The starting design was a nanobody directed at the bacterial UPF0235 protein ENR50_01780. It sat against two target helices and a neighbouring strand, using its framework as well as its CDR loops.

Target sequence: MSHSWPREVYTLPALRETALGVLIKVRASPGASRERIAGVHGEALKVAVQAPPEKGKANEAIALAISRSLALRASQVKIHSGESSRDKWFHVEGLSLNEVKERLTGLLQTQP

Starting nanobody: EVQLVESGGGLVQAGGSLRLSCVASGIGASLDITAWYRQPPGNERDWVATIHGERTAYADSVKGRFTVSRDNAKNTLYLQMNSLEPEDTATYYCWDYDENIWGQGTLVTVSS

Computed backbone of the complex, before any changes:
Amino acid sequence: MSHSWPREVYTLPALRETALGVLIKVRASPGASRERIAGVHGEALKVAVQAPPEKGKANEAIALAISRSLALRASQVKIHSGESSRDKWFHVEGLSLNEVKERLTGLLQTQP
Amino acid sequence: EVQLVESGGGLVQAGGSLRLSCVASGIGASLDITAWYRQPPGNERDWVATIHGERTAYADSVKGRFTVSRDNAKNTLYLQMNSLEPEDTATYYCWDYDENIWGQGTLVTVSS
Repeated sequence: MSHSWPREVYTLPALRETALGVLIKVRASPGASRERIAGVHGEALKVAVQAPPEKGKANEAIALAISRSLALRASQVKIHSGESSRDKWFHVEGLSLNEVKERLTGLLQTQP
Repeated sequence: EVQLVESGGGLVQAGGSLRLSCVASGIGASLDITAWYRQPPGNERDWVATIHGERTAYADSVKGRFTVSRDNAKNTLYLQMNSLEPEDTATYYCWDYDENIWGQGTLVTVSS
């Protein structure tokens, strides 16, 4: 059962706790010079990617960008679903729900 | 490659202040998005503060007491810690987003 976070519910992507970590709803945002998180759109974490289009390469770039954003190793982030969809879910291993929220807050609240 | 070195830790009485420094060096040492984390004894590494340009964000537990800043001429990130409490006892690490690297840490001990 999800709980309510007063301010932070409005600035965070959809997150689901799992037995081994956290699922994050993600949307790719193309055309960036660096592969970074780029805010939230709807319920999805926007992840800026340089490139297009080769199927697995985009998803690998997104996973790497998420791992950097959460100060994790690349192996701790994997696509969970939506490999060919604009809206995707990625699984993050090794952090609790609260840890993911806090680390994302630091980056999202310092966005221009 | 890029290296981060923290300094300024030590023993301080509750109510006191310390200023931590994190010097970045090496090829590609570009401080863009950077942060402070801390690891209390026997616990996980907790986010403290993030700086990106002139924008900053703080964990709730340190708001109003800690200030993150940066001196680009010295390639140095600072954490000014005021009104220190025993719960602030931890090893403090700086972190660089783009390289996803940590410093070696500096120990802060706050005695009552």

Residues are numbered sequentially along each chain, not by an antibody scheme. All structures and binding effects described here were computed, not measured.

The binder's D32 in CDR1 and D98 in CDR3 formed salt bridges with target R34 and R36, and its I33 rested against R36. Elsewhere in CDR3, Y97 lay among target R36, R68, S69 and L107, while N100 reached R68, A71 and L72. CDR2 residues T50, H52 and R55 followed the target's C-terminal stretch from G106 to P112. From the framework, Y37, R45 and W47 met target E102, R103 and G106.

The first variant carried N100->G, which raised predicted affinity. The asparagine in CDR3 had lain against target R68 and A71 and hydrogen-bonded to the L72 backbone, whereas glycine only grazed R68. In exchange, binder W95 gained a hydrogen bond to the R68 backbone, I33 reached target L107, and Y37 reached target A71. Removing the side chain probably let the surrounding residues settle more closely. This became the working design.

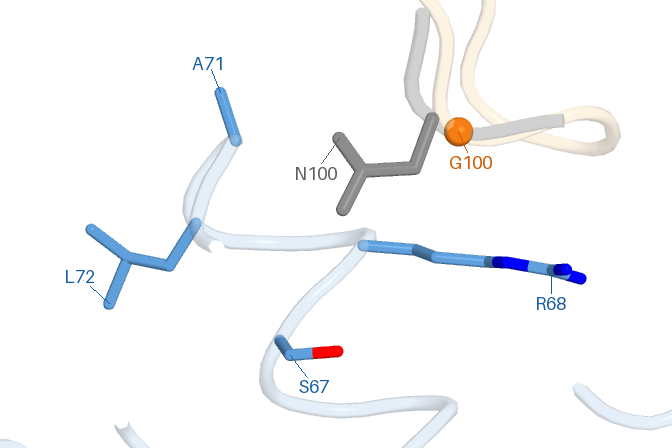
N100->G beside target S67, R68, A71 and L72, with the old side chain gray, the new one orange and target residues blue. Each close-up shows one of several predicted models, with close polar atoms joined by dashes; a bond that most other predictions lack is treated as absent in the text.

Swapping in G100->R left a far weaker predicted binder. Where glycine had just brushed target R68, arginine gave no reliable binding pose. A long, positive side chain plausibly crowded the site and repelled R68, so glycine stayed.

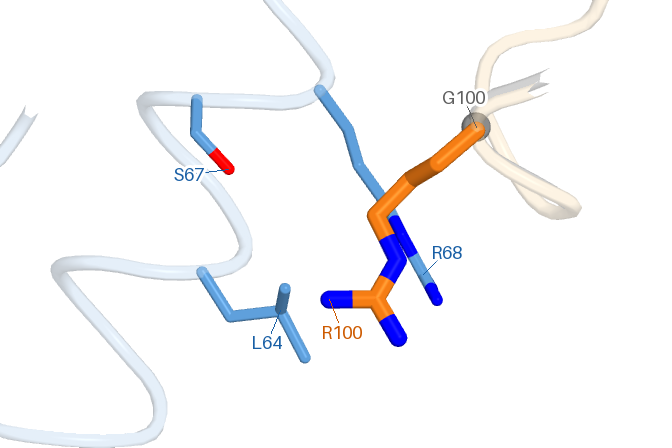
G100->R laid onto the earlier design's pose, with target L64, S67 and R68.

Next came Y97->L, which badly hurt predicted binding. This CDR3 tyrosine had nestled among target R36, R68, S69 and L107, hydrogen-bonding to S69 and the I37 backbone. With leucine, the complex could not be modelled with confidence. Leucine is shorter and has neither ring nor hydroxyl, so it probably could not span this partly polar site.

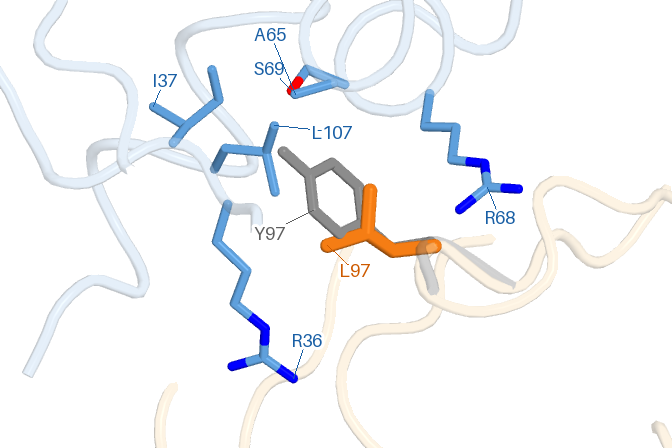
Y97->L laid onto the earlier design's pose, with target R36, I37, A65, R68, S69 and L107.

The mutation H52->Y sharply lowered predicted affinity. The CDR2 histidine had hydrogen-bonded to the backbone of target T110, but no dependable pose emerged with tyrosine. The larger ring may not have fitted beside the end of the helix.

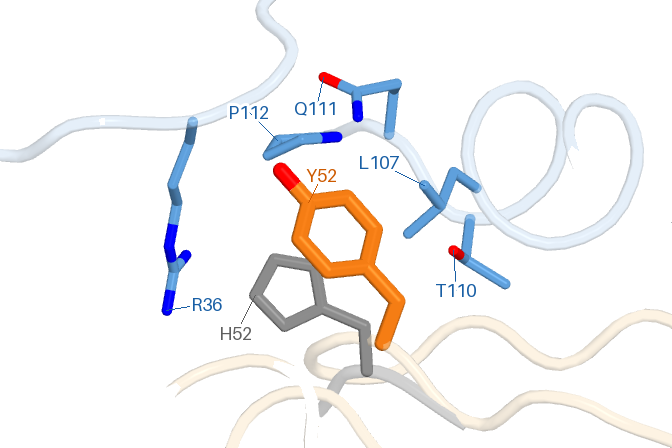
H52->Y laid onto the earlier design's pose, with target R36, L107, T110, Q111 and P112.

With I33->E, the nanobody was expected to bind much more weakly. Isoleucine in CDR1 had rested against target R36 and L107, and glutamate left the placement uncertain. An acid near an arginine can look attractive, but here it probably put a charge where L107 needed a nonpolar partner.

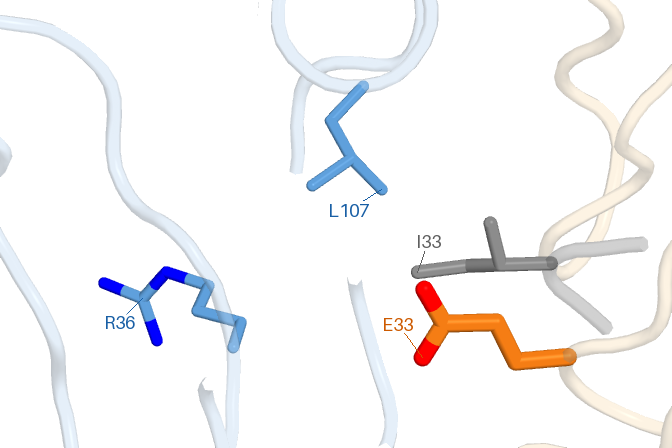
I33->E with target R36 and L107.

R55->G did great harm to modelled binding. The CDR2 arginine had lain along target T110, Q111 and P112, and without it no convincing pose was found. It had formed no salt bridge, so its value probably came from the long side chain covering the target's tail.

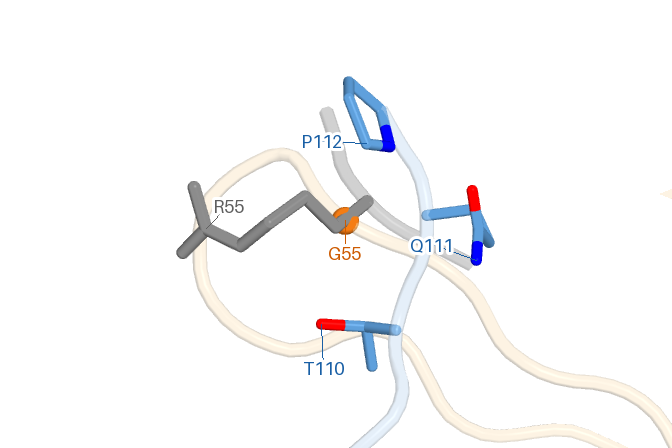
R55->G with target T110, Q111 and P112.

Changing the binder's CDR3 by E99->R lowered predicted affinity. Both residues made only glancing contact with target R68, so the contacts did not explain the loss. Reversing the charge near an arginine-rich surface was one possible cause.

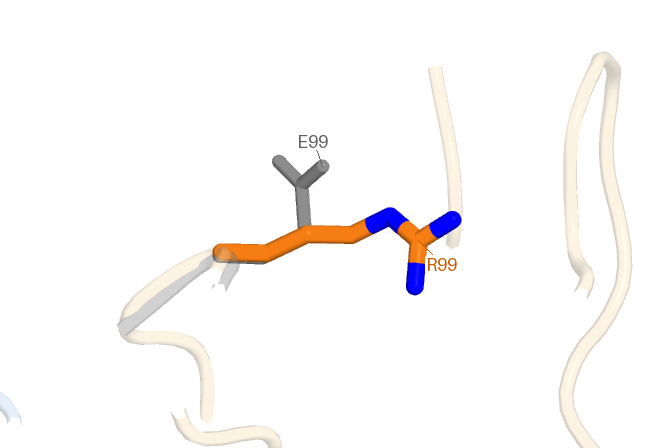
E99->R, with no target residue close enough to be drawn.

Swapping in Y58->D left an about equally good predicted binder. The CDR2 tyrosine had only skimmed target Q109, and aspartate made no lasting contact. The position appeared peripheral, and the working design kept its tyrosine.

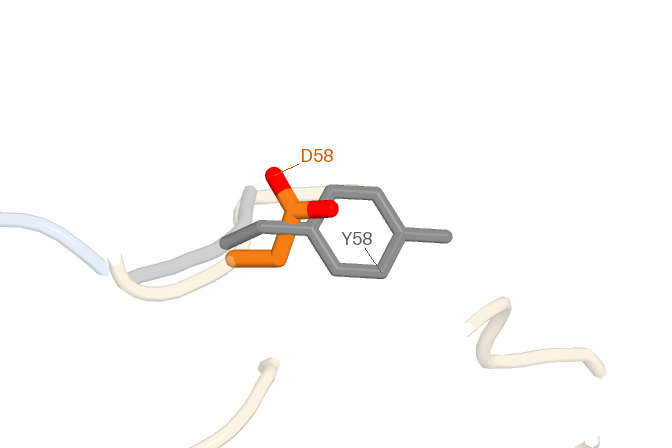
Y58->D, with no target residue close enough to be drawn.

The next mutation, I33->V, hurt predicted binding severely. Valine is only one carbon smaller, yet isoleucine's firm contacts with target R36 and L107 became faint. Binder Y97 also lost its hydrogen bond to the target I37 backbone, and binder D46 came near the like-charged target E102. Being nonpolar was apparently not enough at position 33, where reach also seemed to matter.

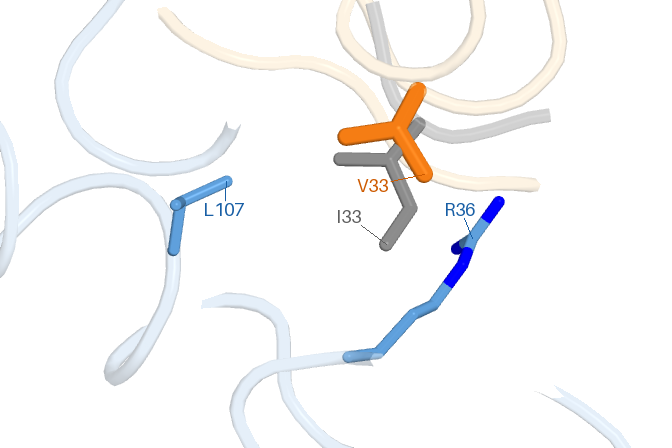
I33->V with target R36 and L107.

T50->N brought a large drop in predicted affinity. The CDR2 threonine had sat against target G106 and T110, and asparagine yielded no trustworthy pose. A helical glycine exposes a flat patch, which probably suited compact, methyl-bearing threonine better than a polar amide.

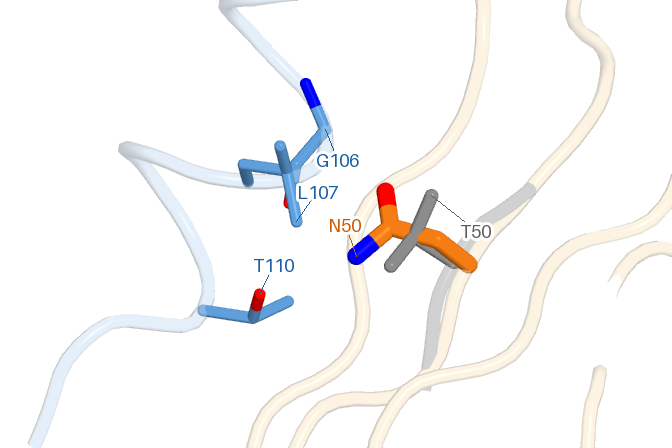
T50->N laid onto the earlier design's pose, with target G106, L107 and T110.

G100->H left the nanobody a weaker binder in the prediction. Unlike glycine, histidine pressed against target R68 and A71 and hydrogen-bonded to the L72 backbone, much as the original asparagine had. However, binder I33 lost its contact with L107, and W95 lost its bond to the R68 backbone. The local gains seemed to cost a better fit elsewhere.

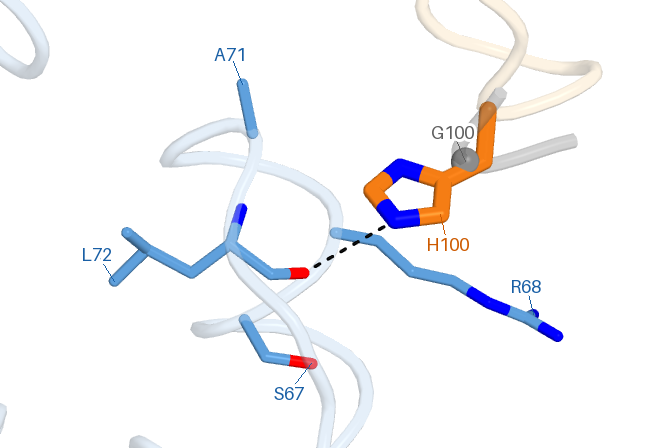
G100->H with target S67, R68, A71 and L72.

Then came I33->Y, which helped predicted binding. The contacts did not explain why. Isoleucine had rested against target R36 and L107, while tyrosine only brushed L107 and T110. Binder D32 and D98 also lost their salt bridges to R36, and Y97 lost its bond to the I37 backbone. A large, uncharged side chain may have offered what valine and glutamate could not. The mutation joined G100 in the working design.

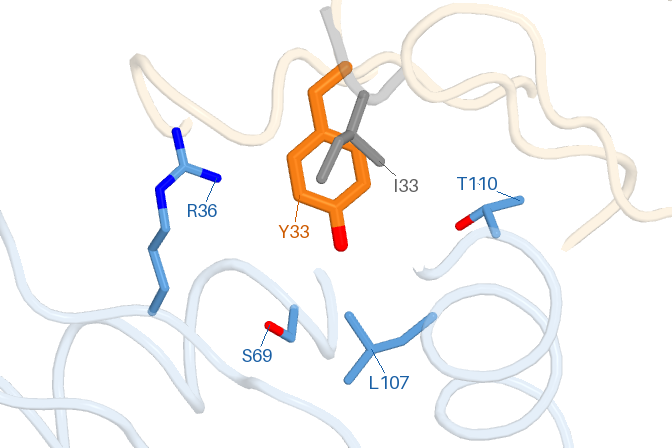
I33->Y with target R36, S69, L107 and T110.

A57->L cut predicted affinity steeply. The CDR2 alanine had fitted against target Q109, and with leucine the binder could not be placed reliably. There was probably little room for more than a methyl group against this helix.

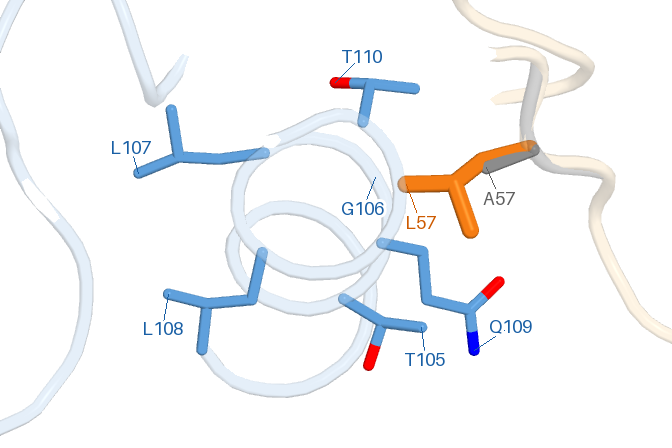
A57->L laid onto the earlier design's pose, with target T105 through T110.

Swapping in H52->T gave a stronger predicted binder. In the working design, histidine by now made only slight contact with target T110, whereas threonine hydrogen-bonded to it. Binder Y33 settled against target R36 and L107, and D32 regained its salt bridge to R36. A small polar residue may have left room for the neighbouring Y33, consistent with the earlier cost of a larger ring at position 52. T52 was carried forward.

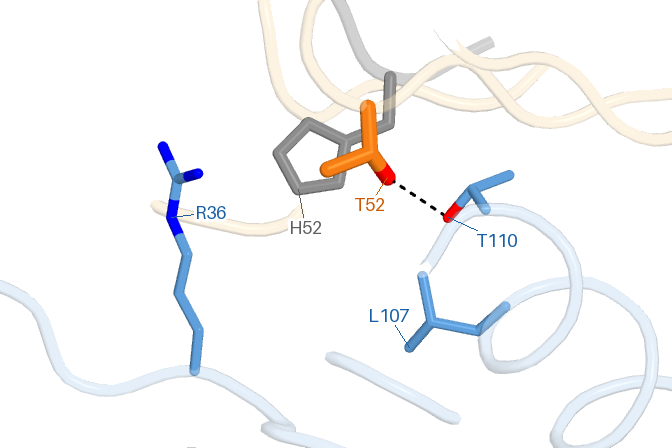
H52->T with target R36, L107 and T110.

D32->K was very damaging to predicted binding. The CDR1 aspartate had formed salt bridges with target R34 and R36, while lysine found no stable partner. Binder Y33 also came away from L107, and added contact between T52 and target T110 did not compensate. Placing a positive charge opposite these arginines most likely turned attraction into repulsion.

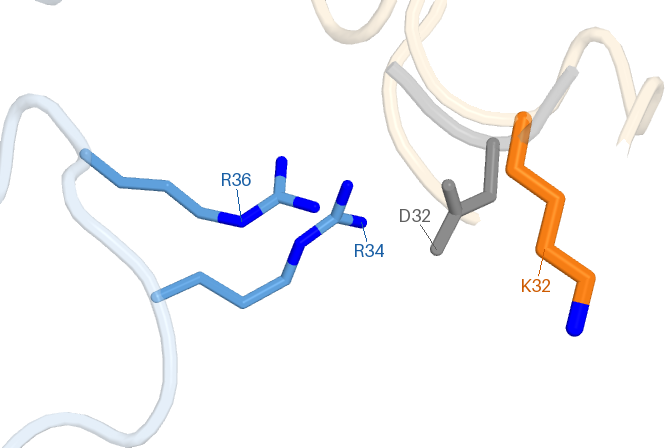
D32->K with target R34 and R36.

The mutation G100->P reduced predicted affinity. Proline made fuller contact with target R68 than glycine had, but binder D98 lost its backbone hydrogen bond to that residue. The rigid ring probably constrained CDR3. Every side chain tried here fared worse than glycine, suggesting that the loop needed space or flexibility.

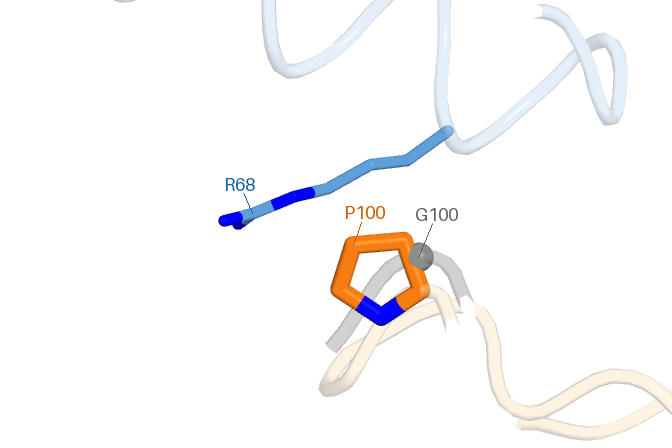
G100->P with target R68.

With A57->P, the modelled binder was much weaker. Alanine now lay against both target G106 and Q109, and proline produced no credible pose. Like leucine, it added bulk at a close approach, and it may also have distorted the binder's backbone.

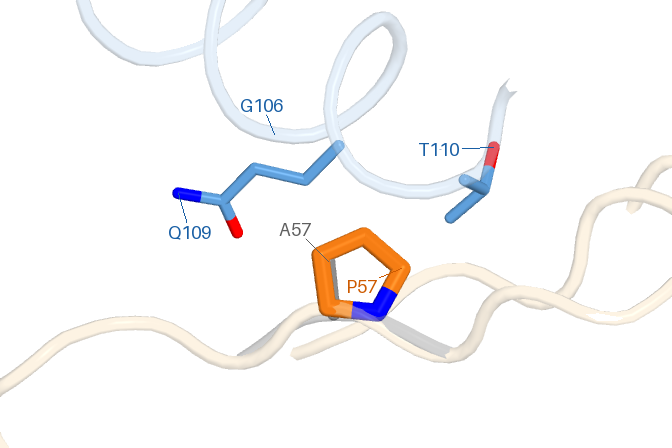
A57->P laid onto the earlier design's pose, with target G106, Q109 and T110.

The best design overall therefore carried I33->Y/H52->T/N100->G. It was predicted to bind far better than the starting nanobody, with a confidently modelled interface.

Final nanobody: EVQLVESGGGLVQAGGSLRLSCVASGIGASLDYTAWYRQPPGNERDWVATITGERTAYADSVKGRFTVSRDNAKNTLYLQMNSLEPEDTATYYCWDYDEGIWGQGTLVTVSS

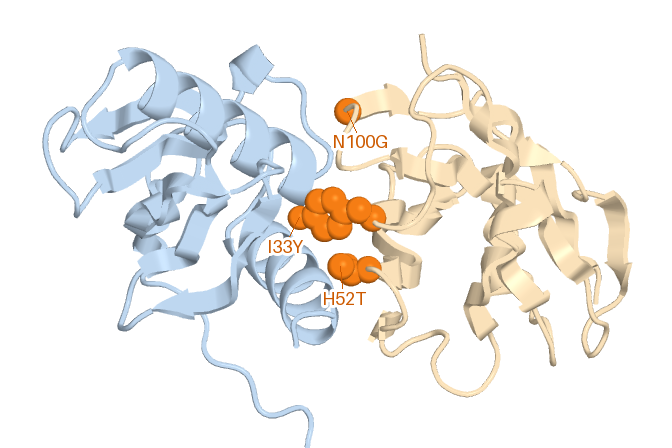
The whole final complex, with the target pale blue, the binder pale orange and side chains that differ from the start as orange spheres.

At the target's basic patch, the predictions favored an acidic binder residue at position 32, facing R34 and R36, with D98 also pairing with R36. Between target R36, R68, S69 and L107, they favored large, uncharged aromatics at binder positions 33 and 97. In the final model, Y33 also hydrogen-bonded to the target I37 backbone. Glycine was preferred at position 100, with binder W95, D98 and E99 hydrogen-bonding to target R68 through backbone contacts.

Along the target's C-terminal helix, the predictions favored compact residues: threonine at binder positions 50 and 52 and alanine at 57, with the long R55 covering the tail. Binder Y37, R45, W47 and W102 completed the interface but were never varied, and position 58 tolerated a change.

The predictions argued against positive charge at binder positions 32, 99 and 100, extra bulk at 50, 52 and 57, shorter side chains at 33, 55 and 97, an acid at 33, and proline at 57 or 100.